The target is 8-oxo-dGTP diphosphatase from a Porticoccaceae bacterium.

Target sequence: MNVVIGIISRCNDIKIDEVLISKRPKGSLQGDLWEFPGGKIETEEAEFDALRRELKEELDINVSVAEKVLQFSHKYPEELIVFSVWYVRDFNGNATGKEGQKIAWVSCEKLKEYSFPVANTSILRWISQNI

Starting nanobody, numbered sequentially along the chain: EVQLVESGGGLVQAGGFLRLSCELRGSTLDNVTVAWFRQAPGKEREFVAGMGYFTLYAEFVKGRFTISRDNAKSTVYLQMSSLKPEDTAIYFCARIDDPGIIPLNGPYDYWGRGTQVTVSS

All structures and binding outcomes here are computed, not measured.

We begin with L104E+D109E, in the binder's CDR3. L104 rests against the target's K68, V69 and L70 and makes a backbone hydrogen bond with V69, while D109 has no steady contact. The way I see it, the pair is a non-event for predicted binding. The pose changes, however: E104 hydrogen-bonds to the target's Q71, and E109 forms a salt bridge with its R125. New polar contacts may simply offset the lost packing. The starting design remains the parent, the best design so far, on which each mutant is built.

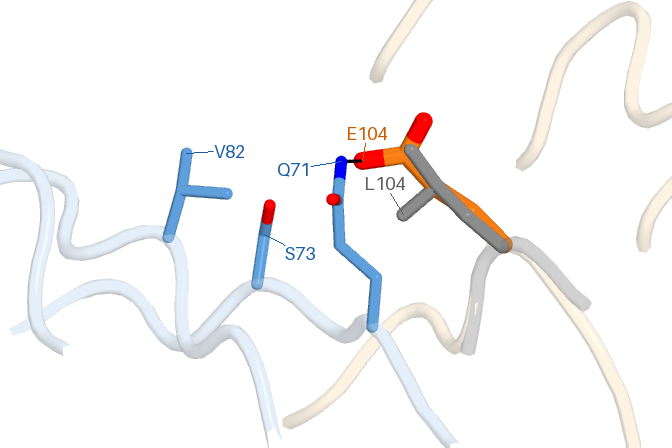
L104E near target Q71, S73 and V82, with the old binder laid onto the new pose, the old side chain gray, the new one orange and target residues blue. Dashes in these pictures mark polar contacts in a single prediction; the text follows the consensus of the predictions, so the two can differ.

N105Q lengthens a CDR3 side chain that touches the target's V69 and hydrogen-bonds to its W126. Introducing it decreases the predicted affinity. The mutant has no reliable pose, but an extra methylene could carry the amide past its partner. N105 stays.

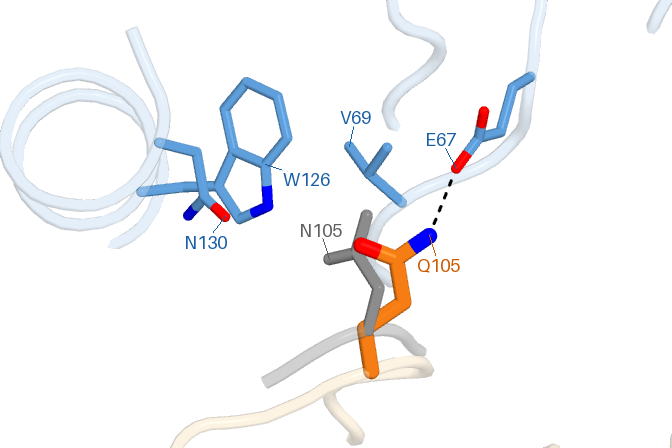
N105Q with target E67, V69, W126 and N130.

L56P, in CDR2, replaces a leucine lying against the target's Q71. Relative to the parent, it seems to disfavor the modelled complex and is dropped. The binder cannot be placed with confidence; proline may lack leucine's reach or strain the backbone.

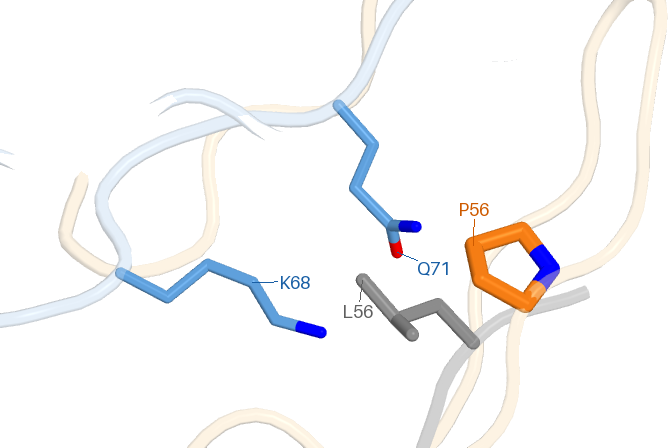
L56P with target K68 and Q71.

L104M changes only the leucine that covers target residues K68 to L70. Introduce it and what you get is a decline in predicted binding, so leucine stays. No dependable pose emerges. Methionine is also hydrophobic, but its flexible, unbranched chain may fit less snugly.

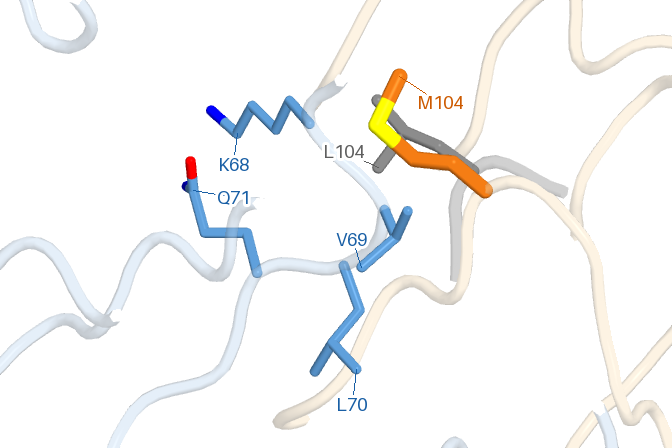
L104M with target K68, V69, L70 and Q71.

L56I swaps the leucine on the target's Q71 for its isomer. I read this as a loss for predicted binding, and it is discarded. The pose is uncertain, but since proline also falls short, leucine's particular shape probably matters.

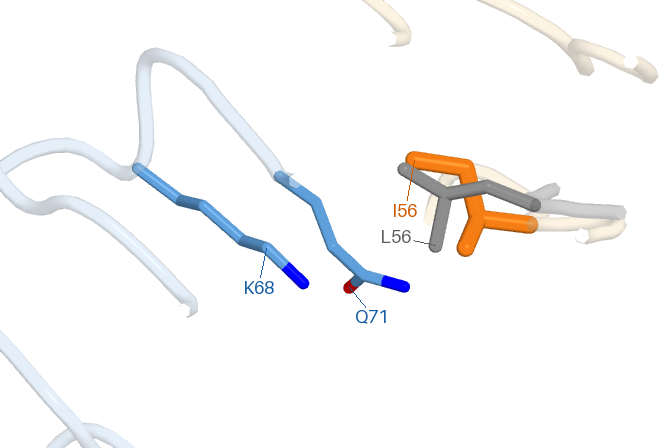
L56I with target K68 and Q71.

G100T adds a side chain where CDR3 makes a backbone hydrogen bond with the target's S73. Introducing it leaves the predicted affinity about unchanged, and the parent stands. With no trustworthy pose, we can infer only that glycine may be dispensable.

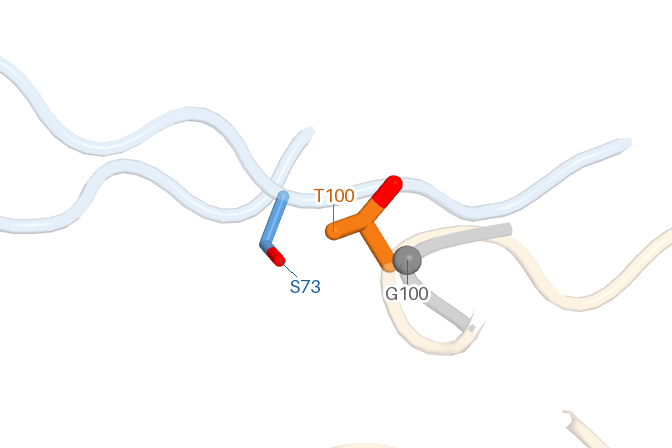
G100T with target S73.

N105W+D109W replaces both the asparagine touching the target's V69 and W126 and an aspartate with no steady partner. Relative to the parent, the pair seems to disfavor the computed complex and is set aside. The pose is unresolved. Crowding at 105 is plausible, but either tryptophan could be responsible.

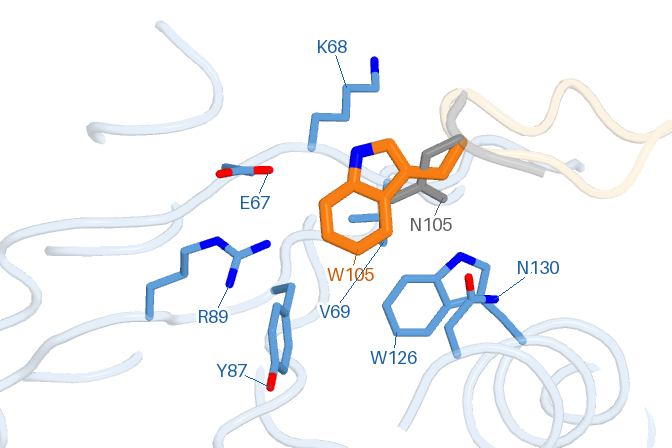
N105W with nearby target residues, including V69, W126 and N130.

D109G removes that unpartnered aspartate side chain alone. Introduce it and you get no real shift in predicted binding. The mutant's placement is unclear, but the result fits a residue that contributes little in this parent, which we keep.

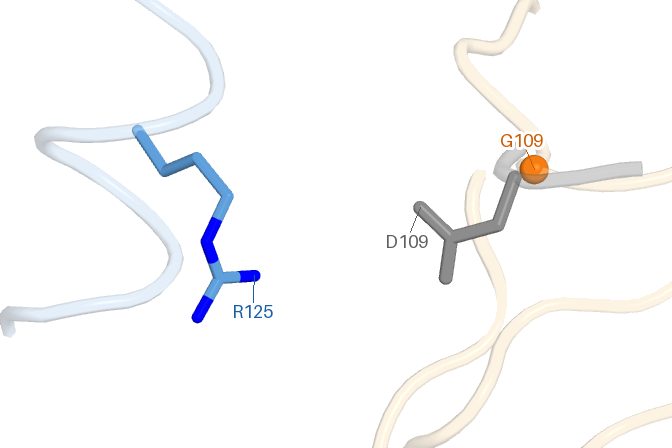
D109G with target R125.

G100W+I101V alters neighbors in CDR3: G100 bonds through its backbone to the target's S73, and I101 sits on its L70 and F72. As I see it, this is a gain for predicted binding. W100 keeps the backbone bond and adds packing against S73, while V101 contacts F72 and S122. The binder's F54 moves from the target's Q71 and F72 to S73 and L80, and the binder's P107 reaches target R125. A broad ring beside a smaller neighbor may seat the loop better, though we cannot divide the credit. This mutant becomes the parent.

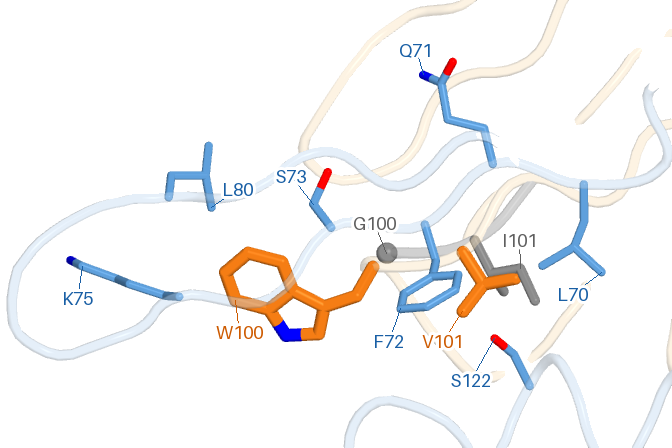
G100W+I101V with nearby target residues, including L70, F72, S73 and S122.

V101Y replaces the valine now nestled against the target's F72 and S122. Introducing it sharply decreases the predicted affinity, so valine stays. No convincing pose results; a space that accepts valine or isoleucine is probably too tight for tyrosine.

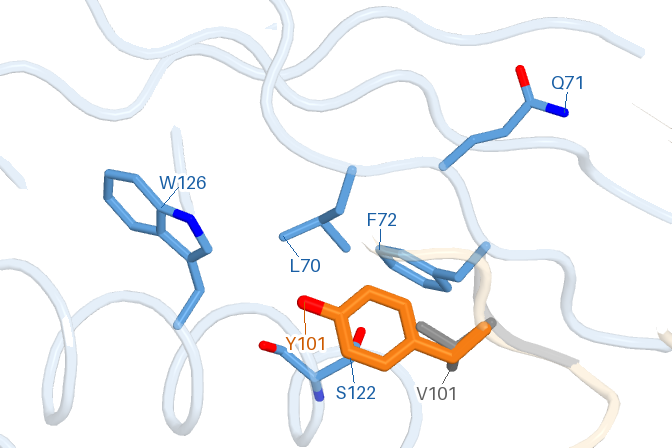
V101Y laid onto the parent's pose, with target L70, Q71, F72, S122 and W126.

L104G strips away the side chain covering the target's K68, V69 and L70. Relative to the parent, it seems to strongly disfavor the modelled complex and is dropped. The pose is uncertain, but glycine would remove the packing and could loosen the backbone that pairs with V69.

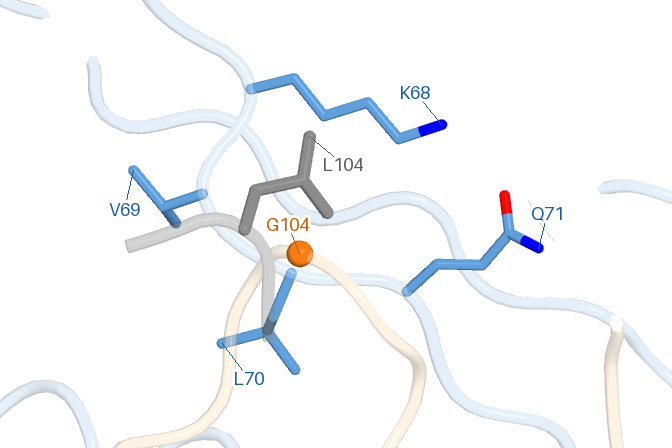
L104G laid onto the parent's pose, with target K68, V69, L70 and Q71.

P103L+D109W changes a CDR3 proline that only grazes the target's V69 and L70, along with D109, which in this parent forms a salt bridge with target R125. Introduce both and you get a steep decline in predicted binding, so neither is kept. There is no reliable pose. Tryptophan cannot make the salt bridge, but the leucine may also be at fault.

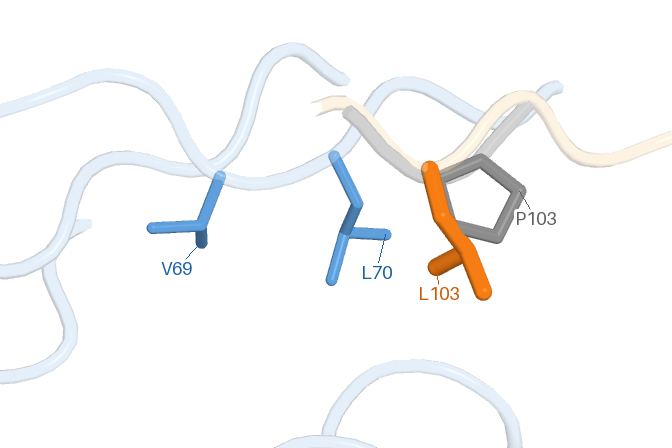
P103L with target V69 and L70.

F54D puts a small acid in place of the CDR2 ring resting on the target's S73 and L80. The way I see it, this is a gain for predicted binding. D54 gives up the packing and hydrogen-bonds to S73, whose hydroxyl is plausibly better served by a carboxylate than by a phenyl ring. The substitution is carried forward.

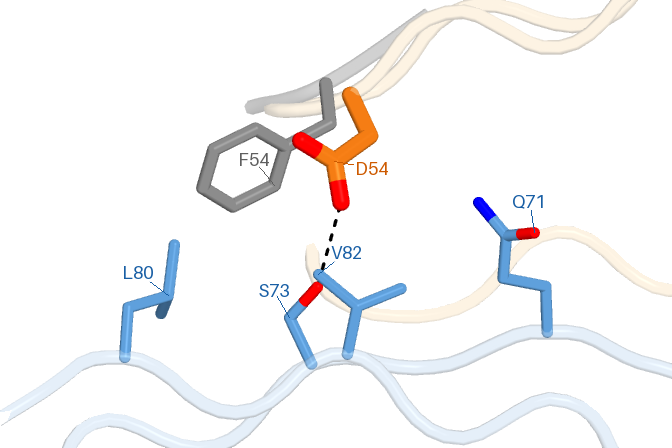
F54D with target Q71, S73, L80 and V82.

W100F shrinks the ring that lies against the target's S73, where the backbones also pair. Introducing it decreases the predicted affinity. F100 keeps the backbone hydrogen bond but loses the packing, suggesting that tryptophan's larger surface is useful. W100 stays.

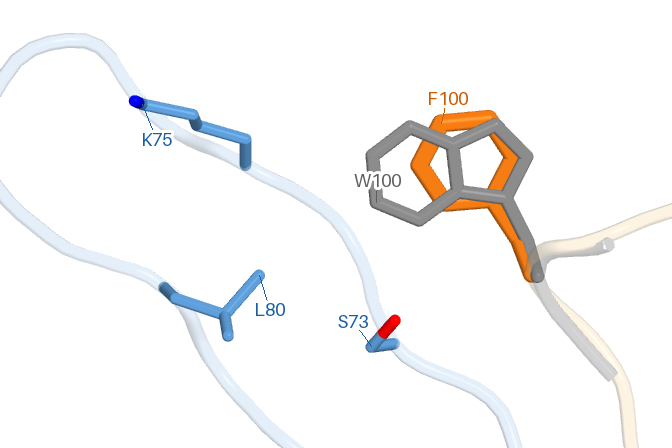
W100F with target S73, K75 and L80.

P103Y replaces the proline that brushes the target's V69 and L70. Relative to the parent, it seems to strongly favor the computed complex. Y103 packs against the target's L70 and W126 and hydrogen-bonds to the backbone of S122. The binder's N105 also gains a backbone bond with target V69, and its bond to W126 now comes from its backbone. Tyrosine likely fills underused space between strand and helix, its ring meeting nonpolar surfaces and its hydroxyl anchoring it. This is the new parent.

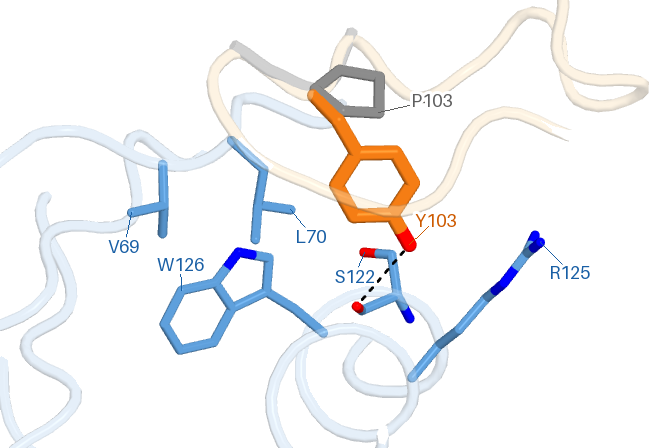
P103Y with target V69, L70, S122, R125 and W126.

L56N+G106A changes the leucine on the target's Q71 and a CDR3 glycine that skims its W126 and N130. Introduce the pair and you get a large decline in predicted binding. Both new residues keep their predecessors' contacts, yet the binder loses D54's hydrogen bond to S73 and N105's backbone bonds to V69 and W126. The loops may have shifted, through either substitution or both. The parent stands.

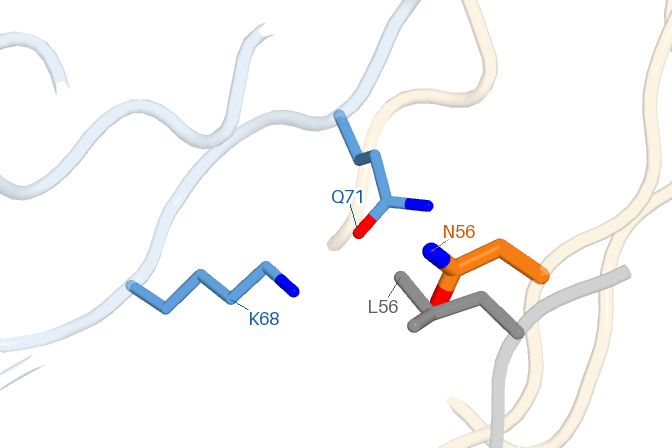
L56N with target K68 and Q71.

L104Y puts a ring in place of the leucine spanning the target's K68, V69 and L70. I count it a loss for predicted binding. Y104 retains K68 and V69, backbone bond included, but loses L70. The binder's P107 gains a backbone hydrogen bond to target R125, while N105 loses its own to V69. The bulkier ring may nudge the loop off the strand, and we keep leucine.

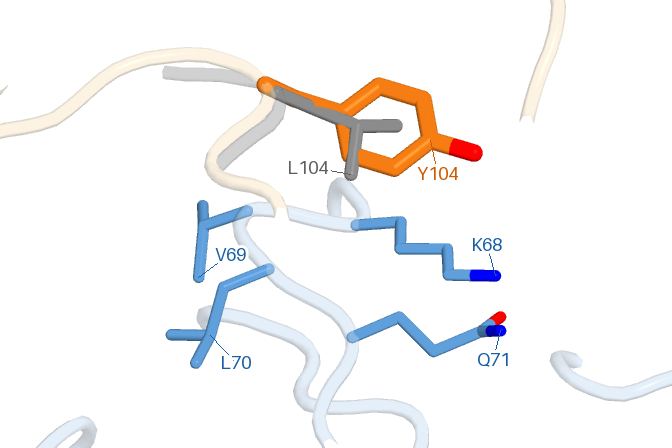
L104Y with target K68, V69, L70 and Q71.

L104I moves the branch point of that same leucine on target K68 to L70. Introducing it leaves the predicted affinity essentially unchanged, and the parent is retained. I104 holds K68 and V69 and the backbone bond. It too loses L70, so that loss alone is unlikely to explain the tyrosine result; a compact, branched shape seems more important.

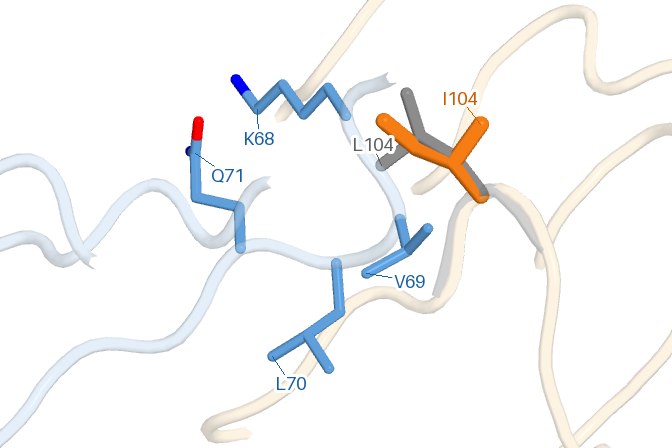
L104I with target K68, V69, L70 and Q71.

The best design overall is F54D+G100W+I101V+P103Y. It is predicted to bind far better than the starting nanobody, with a confidently modelled interface.

Final sequence: EVQLVESGGGLVQAGGFLRLSCELRGSTLDNVTVAWFRQAPGKEREFVAGMGYDTLYAEFVKGRFTISRDNAKSTVYLQMSSLKPEDTAIYFCARIDDPWVIYLNGPYDYWGRGTQVTVSS

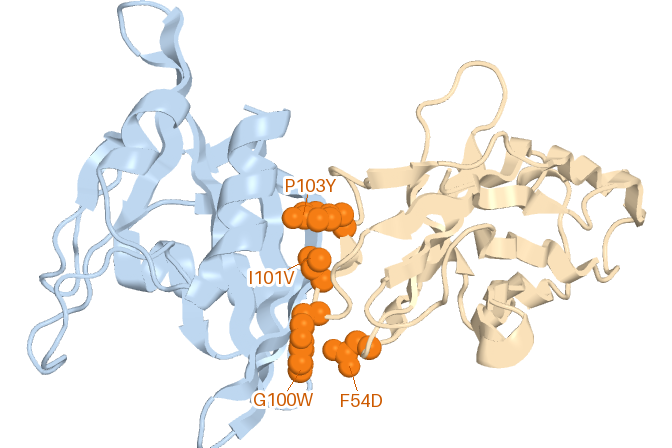
The final complex, with the target pale blue, the binder pale orange and side chains that differ from the start as orange spheres.

For this target, the predictions favor a CDR3 that runs along the strand from K68 to S73 and reaches the neighboring helix. Backbone hydrogen bonds join binder positions 100, 102, 104 and 105 to the target's S73, Q71 and V69. Along that loop, the preferred side chains are tryptophan at 100, a small aliphatic residue at 101, tyrosine at 103 against target L70 and W126, and leucine or isoleucine at 104. The binder's P107 and D109 meet the helix at R125, though the value of the salt bridge is not isolated. In CDR2, the models favor aspartate at 54 for the target's S73 and leucine at 56 for its Q71.

They argue against tyrosine at 101, phenylalanine in place of W100, glycine, methionine or tyrosine at 104, glutamine for N105, and proline or isoleucine at 56. Tryptophan at 105 or 109, leucine at 103, asparagine at 56 and alanine at 106 are suspect, but appear only in double mutants.